# Edits to a minibinder against a bacterial OB-fold protein

The target was an OB-fold domain-containing protein from Moraxellaceae.

Target sequence: MKSFATLVLASGLSIAGFSYAQPVNQSALAPTTIVSVKDALGYKDNTPVKLQGQVVKSLGDEKYQFRDRTGYITVDIDDELWQGRPVSPTTQLTLIGEVDIDYKPTKRVEIDVDQIQF

Starting binder sequence: QDPDLFDEEAFNLYHNIIEKLYSKGLSEDAHKYLLSVLKENPGDPAVKFAVDSLAREFFVDDPEYVKEIEEIIESQ

In silico complex, binder last:
């Protein structure tokens, strides 16, 4: 199994203060801490985020309405990331991506999703 | 818990209206609309939840609008 190395392991188990003594950059390629939708709506452009909640509606153009217990946010999820899996609006998903604040044609907050964890 | 915070039909209605107003550059009208929604539904958890999210999504360049909405929500 591989594994590898890891990196050691993103699980935060650490020793004392726990569990944050992860190897530097173990999470540099992906965020490890789940943040709320409400907080993500206030982040700066390009901030990496990890959200946990439900995708509740398709908005067209690979955009979806996502929510958790703190709010709703629009997410952009390329079709291939779904892996052909049907997902109900009640299924808890974890989304990894970054904040995208750009003109479309109006400036608004969205998340560009890079990975879904089912 | 989730049912009390989620009124999908209401959220979708508000979202569609705000999106259209913002696409026409009518940010002040969008703000007034969300204020009217709060006034017509005082204390409703699902309405407060929806309006707070919409304000934060759209009023990126209008932080005073977000602040006013937060203050009203906190007073209800």
């Amino acid at each position: 199994m591989k594994s590898f190395a890891t990196l050691v392991l993103a699980s935060g188990l650490s020793i004392a203060g726990f569990s944050y003594a992860q190897p530097v950059n173990q999470s540099a390629l992906a965020p490890t801490t789940i943040v709320s939708v409400k907080d993500a709506l206030g982040y700066k452009d390009n901030t990496p985020v990890k959200l946990q909640g439900q995708v509740v509606k398709s908005l067209g153009d690979e955009k979806y309405q996502f929510r958790d217990r703190t709010g709703y946010i629009t997410v952009d999820i390329d079709d291939e990331l779904w892996q052909g899996r049907p997902v109900s609006p009640t299924t808890q998903l974890t989304l990894i991506g970054e904040v995208d604040i750009d003109y479309k044609p109006t400036k608004r907050v969205e998340i560009d999703v890079d990975q879904i964890q089912f | 818990q989730d049912p009390d915070l989620f009124d999908e039909e209401a959220f979708n209605l508000y979202h569609n209206i705000i999106e259209k107003l913002y696409s026409k550059g009518l940010s002040e009208d969008a703000h007034k609309y969300l204020l009217s929604v709060l006034k017509e539904n005082p204390g409703d958890p699902a309405v407060k939840f929806a309006v707070d999210s919409l304000a934060r999504e759209f009023f990126v360049d209008d932080p005073e609008y977000v602040k006013e909405i937060e203050e009203i929500i906190e007073s209800q």

All structures and binding outcomes described here were computed, and none was measured.

1. The edit F11->D replaced a phenylalanine in the binder's first helix that lay against target Q65 and Y72. Its predicted effect was to weaken binding greatly. D11 hydrogen-bonded to Y72 but left Q65, and binder E8 and N12 lost their polar links to target R67 and Q65, respectively. The ring had probably supported this whole patch. The starting sequence remained the working design.

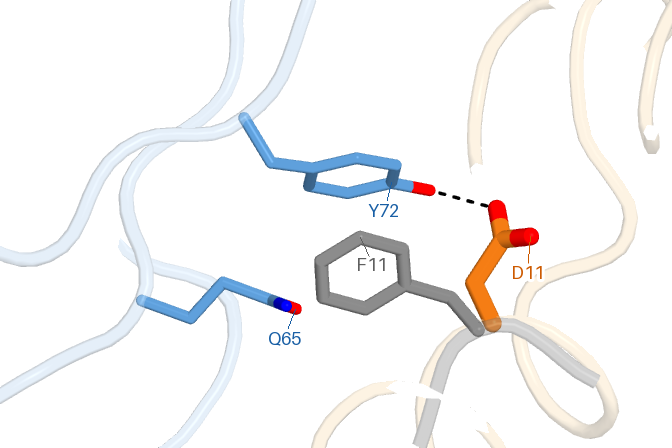
F11->D beside target Q65 and Y72, with the old side chain gray, the new one orange and target residues blue. Only one of the repeated predictions is pictured each time, with dashes for its possible hydrogen bonds; the text counts only contacts that most of the models share.

2. This variant combined D7->A, S53->Y and E57->K. Loop residue D7 grazed target Y72. In helix 3, S53 hydrogen-bonded to the Y72 backbone, while E57 bonded to target T74, R108 and V109. Binding was expected to be much weaker than the working design's. No reliable pose emerged. Crowding at position 53 or repulsion between the new lysine and R108 was plausible, but neither was isolated.

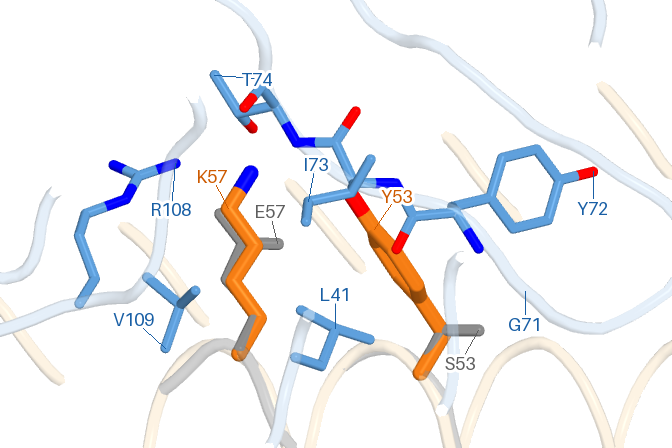
E57->K and S53->Y, overlaid on the working design's pose, near target Y72, T74, R108 and V109.

3. D61->Y changed a binder loop aspartate that formed a salt bridge with target K107. In the modelled complex, this was a strongly affinity-reducing change. Y61 still touched K107, and binder V60 gained contact with target V109, but packing apparently could not replace the charge pair.

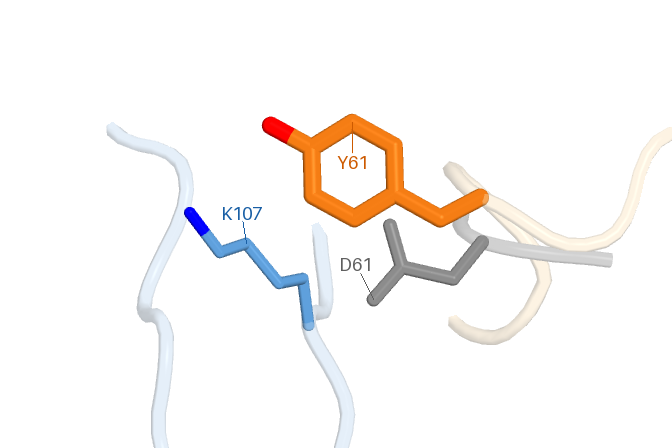
D61->Y beside target K107.

4. D52->S removed a helix 3 carboxylate that only brushed target K38. The edit was predicted to weaken binding. S52 made no lasting target contact. The aspartate may have offered a favorable charge near K38 even without close packing.

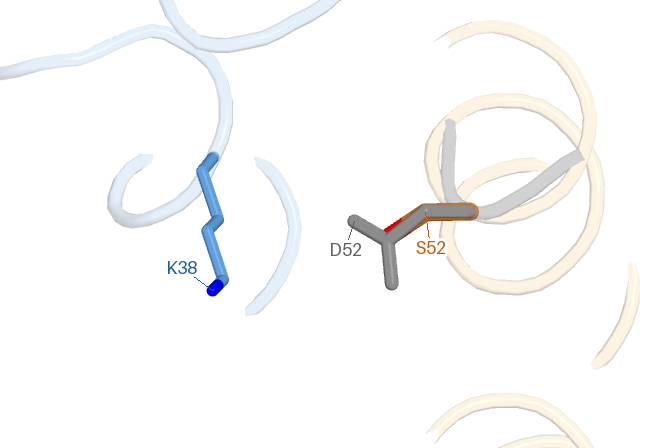
D52->S beside target K38.

5. D52->K reversed the charge at the same position, on the fringe of target K38. Expected binding fell far below that of the working design. The binder could not be placed with confidence. Repulsion from K38 would fit both edits here, since reversing the charge cost more than removing it.

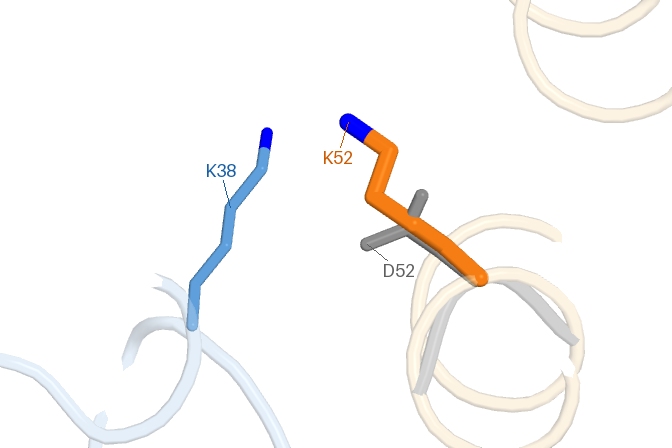
D52->K, overlaid on the working design's pose, near target K38.

6. F11->Q put a neutral amide in place of the ring resting on target Q65 and Y72. This was computed to be a sharply affinity-reducing edit. The pose was uncertain, but together with the aspartate variant, the result suggested that losing the aromatic surface was costly whether or not a charge was added.

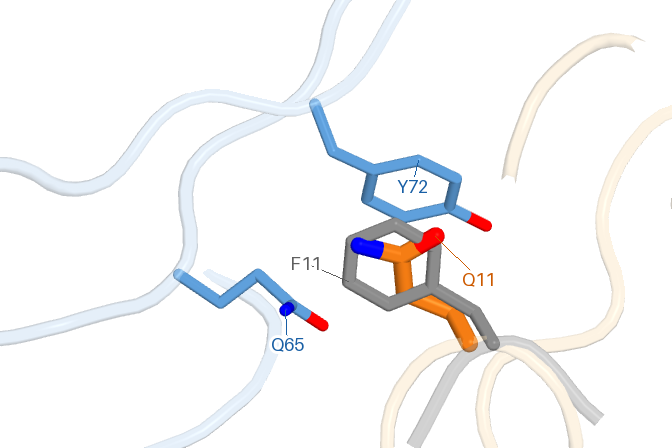
F11->Q with target Q65 and Y72.

7. R56->E replaced a helix 3 arginine that lay against target L41 and K38, despite sharing the lysine's charge. Its modelled effect was to weaken binding severely. No dependable pose was available to explain this. The arginine's long side chain may have supplied packing that outweighed the apparent charge conflict.

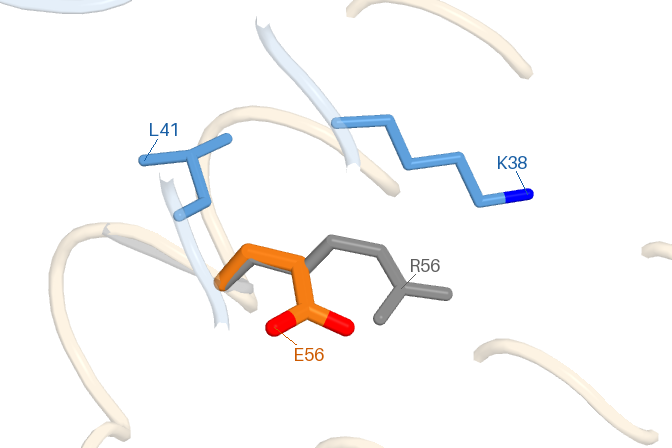
R56->E, overlaid on the working design's pose, near target K38 and L41.

8. F6->Y, F11->Y and E57->Q were made together. Loop residue F6 had touched target R67, and F11 target Q65 and Y72. E57 had a hydrogen bond to target T74 and a salt bridge to target R108. Binding was expected to be much stronger than the working design's, and all three edits were carried forward. Y6 added a hydrogen bond to the target D68 backbone, while Y11 kept the ring's contacts. Q57 exchanged T74 and R108 for target L41 and a hydrogen bond to the Y72 backbone, retaining its backbone pairing with target V109. The new bonds to the target backbone may have helped, though no single edit could be credited.

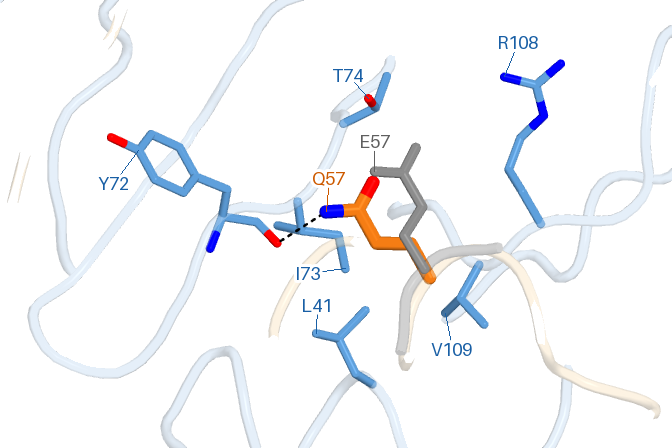
E57->Q among target L41, Y72, T74, R108 and V109.

9. E8->D shortened a helix 1 side chain that formed a salt bridge with target R67. In the predicted complex this was an affinity-enhancing change, and it joined the working design. D8 kept the bridge, touched target V56 and hydrogen-bonded to target Y72, while binder H15 reached target L59. The shorter chain probably positioned the carboxylate to serve R67 and Y72 at once.

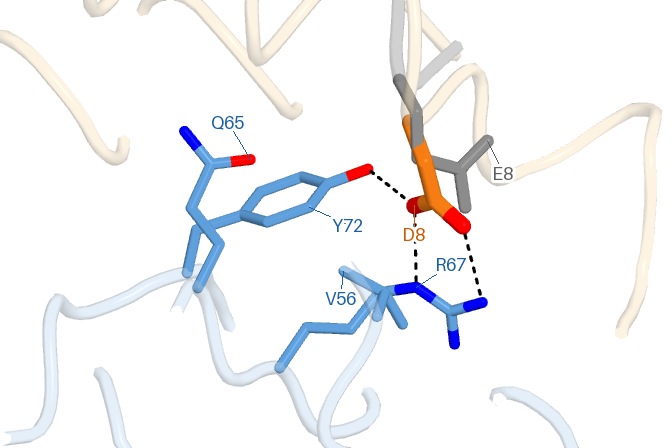
E8->D among target V56, Q65, R67 and Y72.

10. F49->I replaced a helix 3 ring spread across target R69, T70, G71 and Y72. The edit was predicted to strengthen binding and was retained. I49 touched only Y72, and binder H15 left target L59, but binder Y6 gained packing against target D68 and a hydrogen bond to the R69 backbone. Less bulk may have let this target loop settle against Y6.

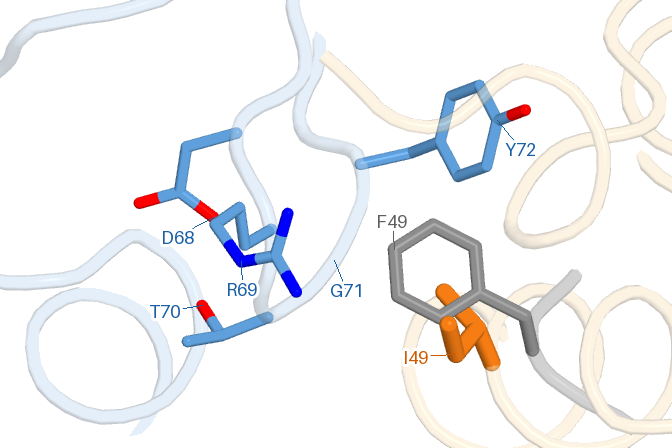
F49->I beside the target segment from D68 to Y72.

11. This variant carried Y6->V, F58->D and D61->W. Y6 had bonded to the backbone of target D68 and R69, F58 in helix 3 had leaned on target R108, and D61 had paired with target K107. Expected binding was far weaker than the working design's. No trustworthy pose was found. Losing the K107 salt bridge probably contributed, given variant 3, but the three effects could not be separated.

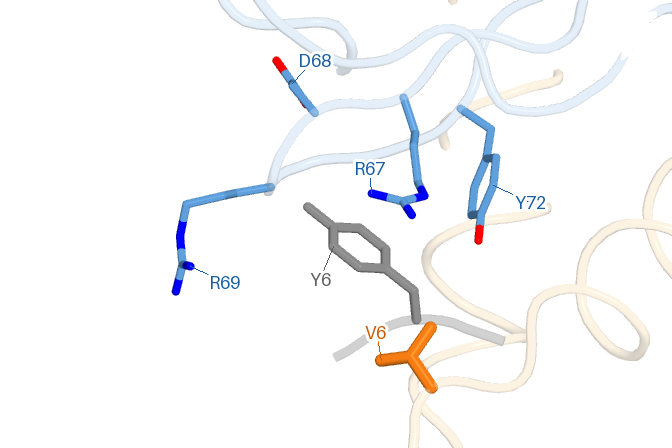
Y6->V, overlaid on the working design's pose, near target R67, D68, R69 and Y72.

12. P3->D, N12->D and V66->I came together. N12 in helix 1 touched target K57 and hydrogen-bonded to target Q65, whereas loop residue P3 and helix 4 residue V66 had no stable target contact. The combination was modelled as affinity-neutral and was not kept. D12 added a salt bridge to K57, and the other two stayed off the interface. The cost of desolvating the new charge pair may have offset its attraction.

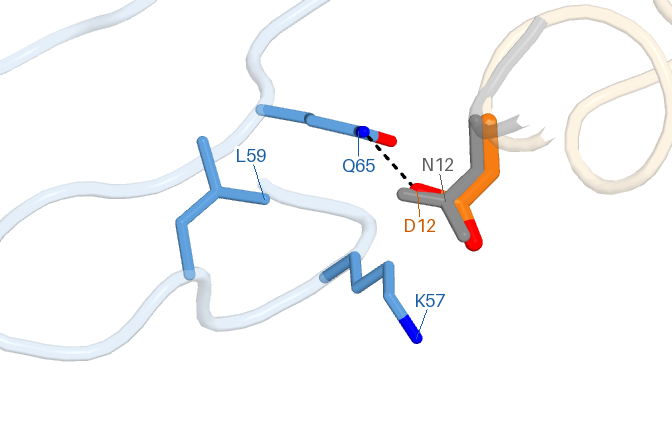
N12->D with target K57, L59 and Q65.

13. Q1->L altered the binder's first residue, which skimmed target Q54 and R67. The edit left predicted binding about as it was, so the working design stood. L1 rested against target R69, but a contact from a presumably mobile chain end seemed to add little.

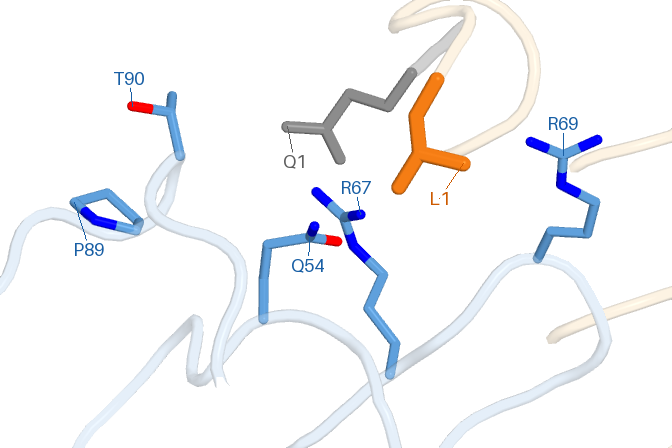
Q1->L near target Q54, R67 and R69.

14. Y6->F, Y22->F and S23->A each removed a hydroxyl. Y6 had hydrogen-bonded to the backbone of target D68 and R69, while in helix 1, Y22 lay against target T106 and S23 scarcely reached it. Binding was expected to be on par with the working design's, and the edits were dropped. Both rings kept their packing, while position 6 lost its hydrogen bonds and A23 made no steady contact. The hydroxyls appeared dispensable, which cautioned against crediting Y6 for variant 8.

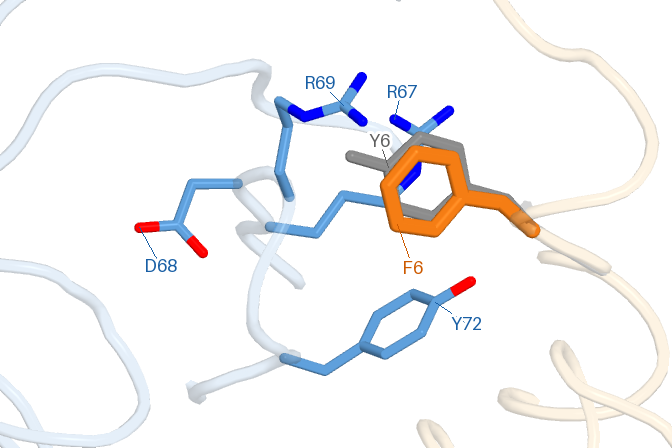
Y6->F among target R67, D68, R69 and Y72.

15. D7->G removed a loop side chain in marginal contact with target Y72. This was computed to be an affinity-neutral change and was not adopted. The backbones of binder G7 and D8 hydrogen-bonded to Y72, and binder D4 met target R67, but binder Y6 lost its hold on target R67 and D68. The loop seemed to trade one set of contacts for a comparable one.

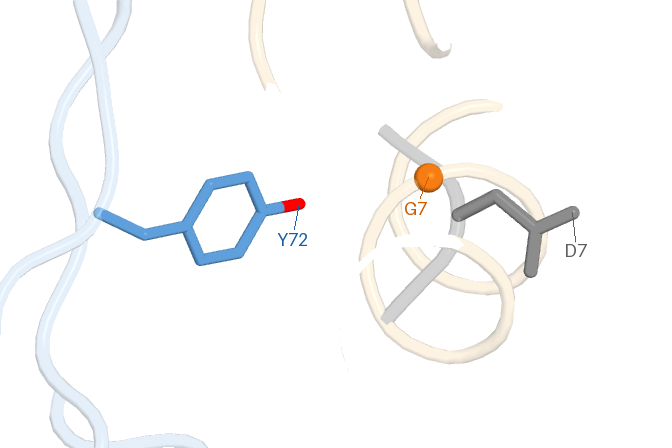
D7->G beside target Y72.

16. V60->E introduced an acid where a loop valine nestled against target K107 and R108. Its predicted effect was to weaken binding substantially. E60 formed a salt bridge with K107 but left R108. Binder E19 also lost its bridge to R108, and binder D8 its packing on target R67. The new charge pair apparently could not repay the loss of nonpolar packing and the disturbance around R108.

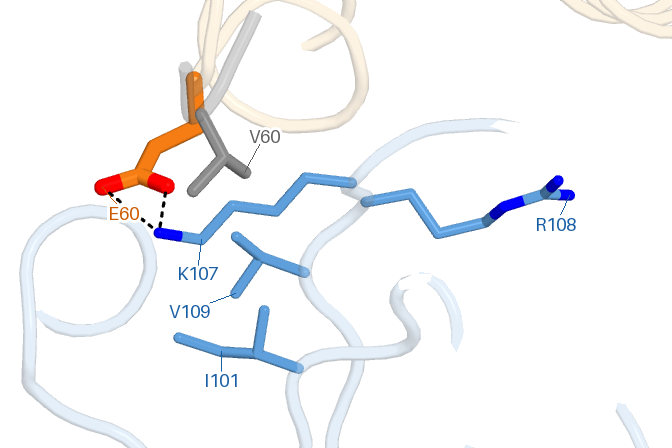
V60->E among target I101, K107, R108 and V109.

17. D8->K reversed the charge of the aspartate that engaged target V56, R67 and Y72. Binding was expected to be far weaker than the working design's. K8 made only glancing contact with R67 and Y72, without the salt bridge or hydrogen bond. Since both glutamate and aspartate had paired with R67, the site most likely called for a negative charge.

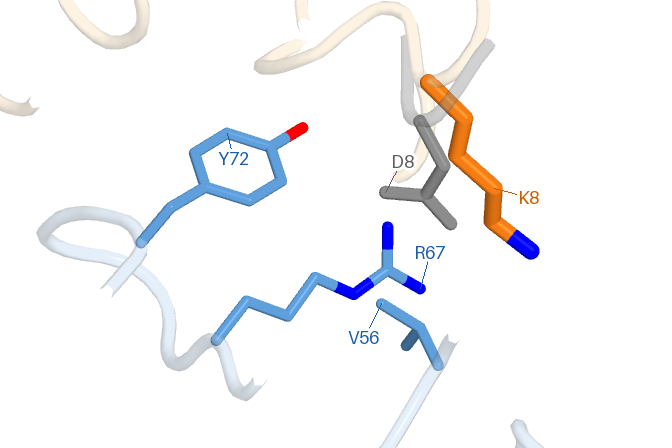
D8->K with target V56, R67 and Y72.

The best design overall was variant 10, carrying F6->Y, E8->D, F11->Y, F49->I and E57->Q. Its interface was modelled with confidence, and its predicted binding was much stronger than that of the starting design.

Final binder sequence: QDPDLYDDEAYNLYHNIIEKLYSKGLSEDAHKYLLSVLKENPGDPAVKIAVDSLARQFFVDDPEYVKEIEEIIESQ

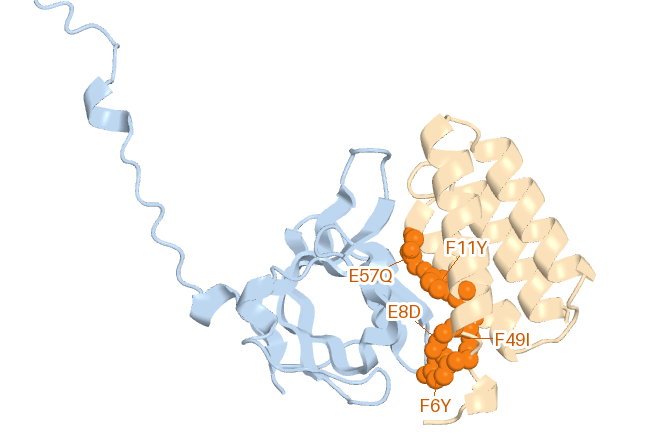
The final complex, with the target pale blue, the binder pale orange and side chains that differ from the start as orange spheres.

The predictions favored a binder that surrounded target Y72 and met the nearby basic residues with well-placed acids. They favored an aromatic ring at binder position 11 against target Q65 and Y72, and accepted either tyrosine or phenylalanine at position 6 beside target R67 to R69. Isoleucine was preferred to phenylalanine at binder position 49. Binder S53 and Q57 hydrogen-bonded to the Y72 backbone, although neither position was tested alone. Aspartate was favored at binder positions 8, 52 and 61, near target R67, K38 and K107, respectively.

Charge matching had limits. The predictions preferred binder R56 against target K38 and L41, and binder V60 against target K107 and R108, to glutamate at either site. They also disfavored a small polar residue or an amide at binder position 11, lysine at 8 or 52, and loss of the acid at 52 or 61. Extra contacts from the binder's N-terminal loop brought no predicted gain.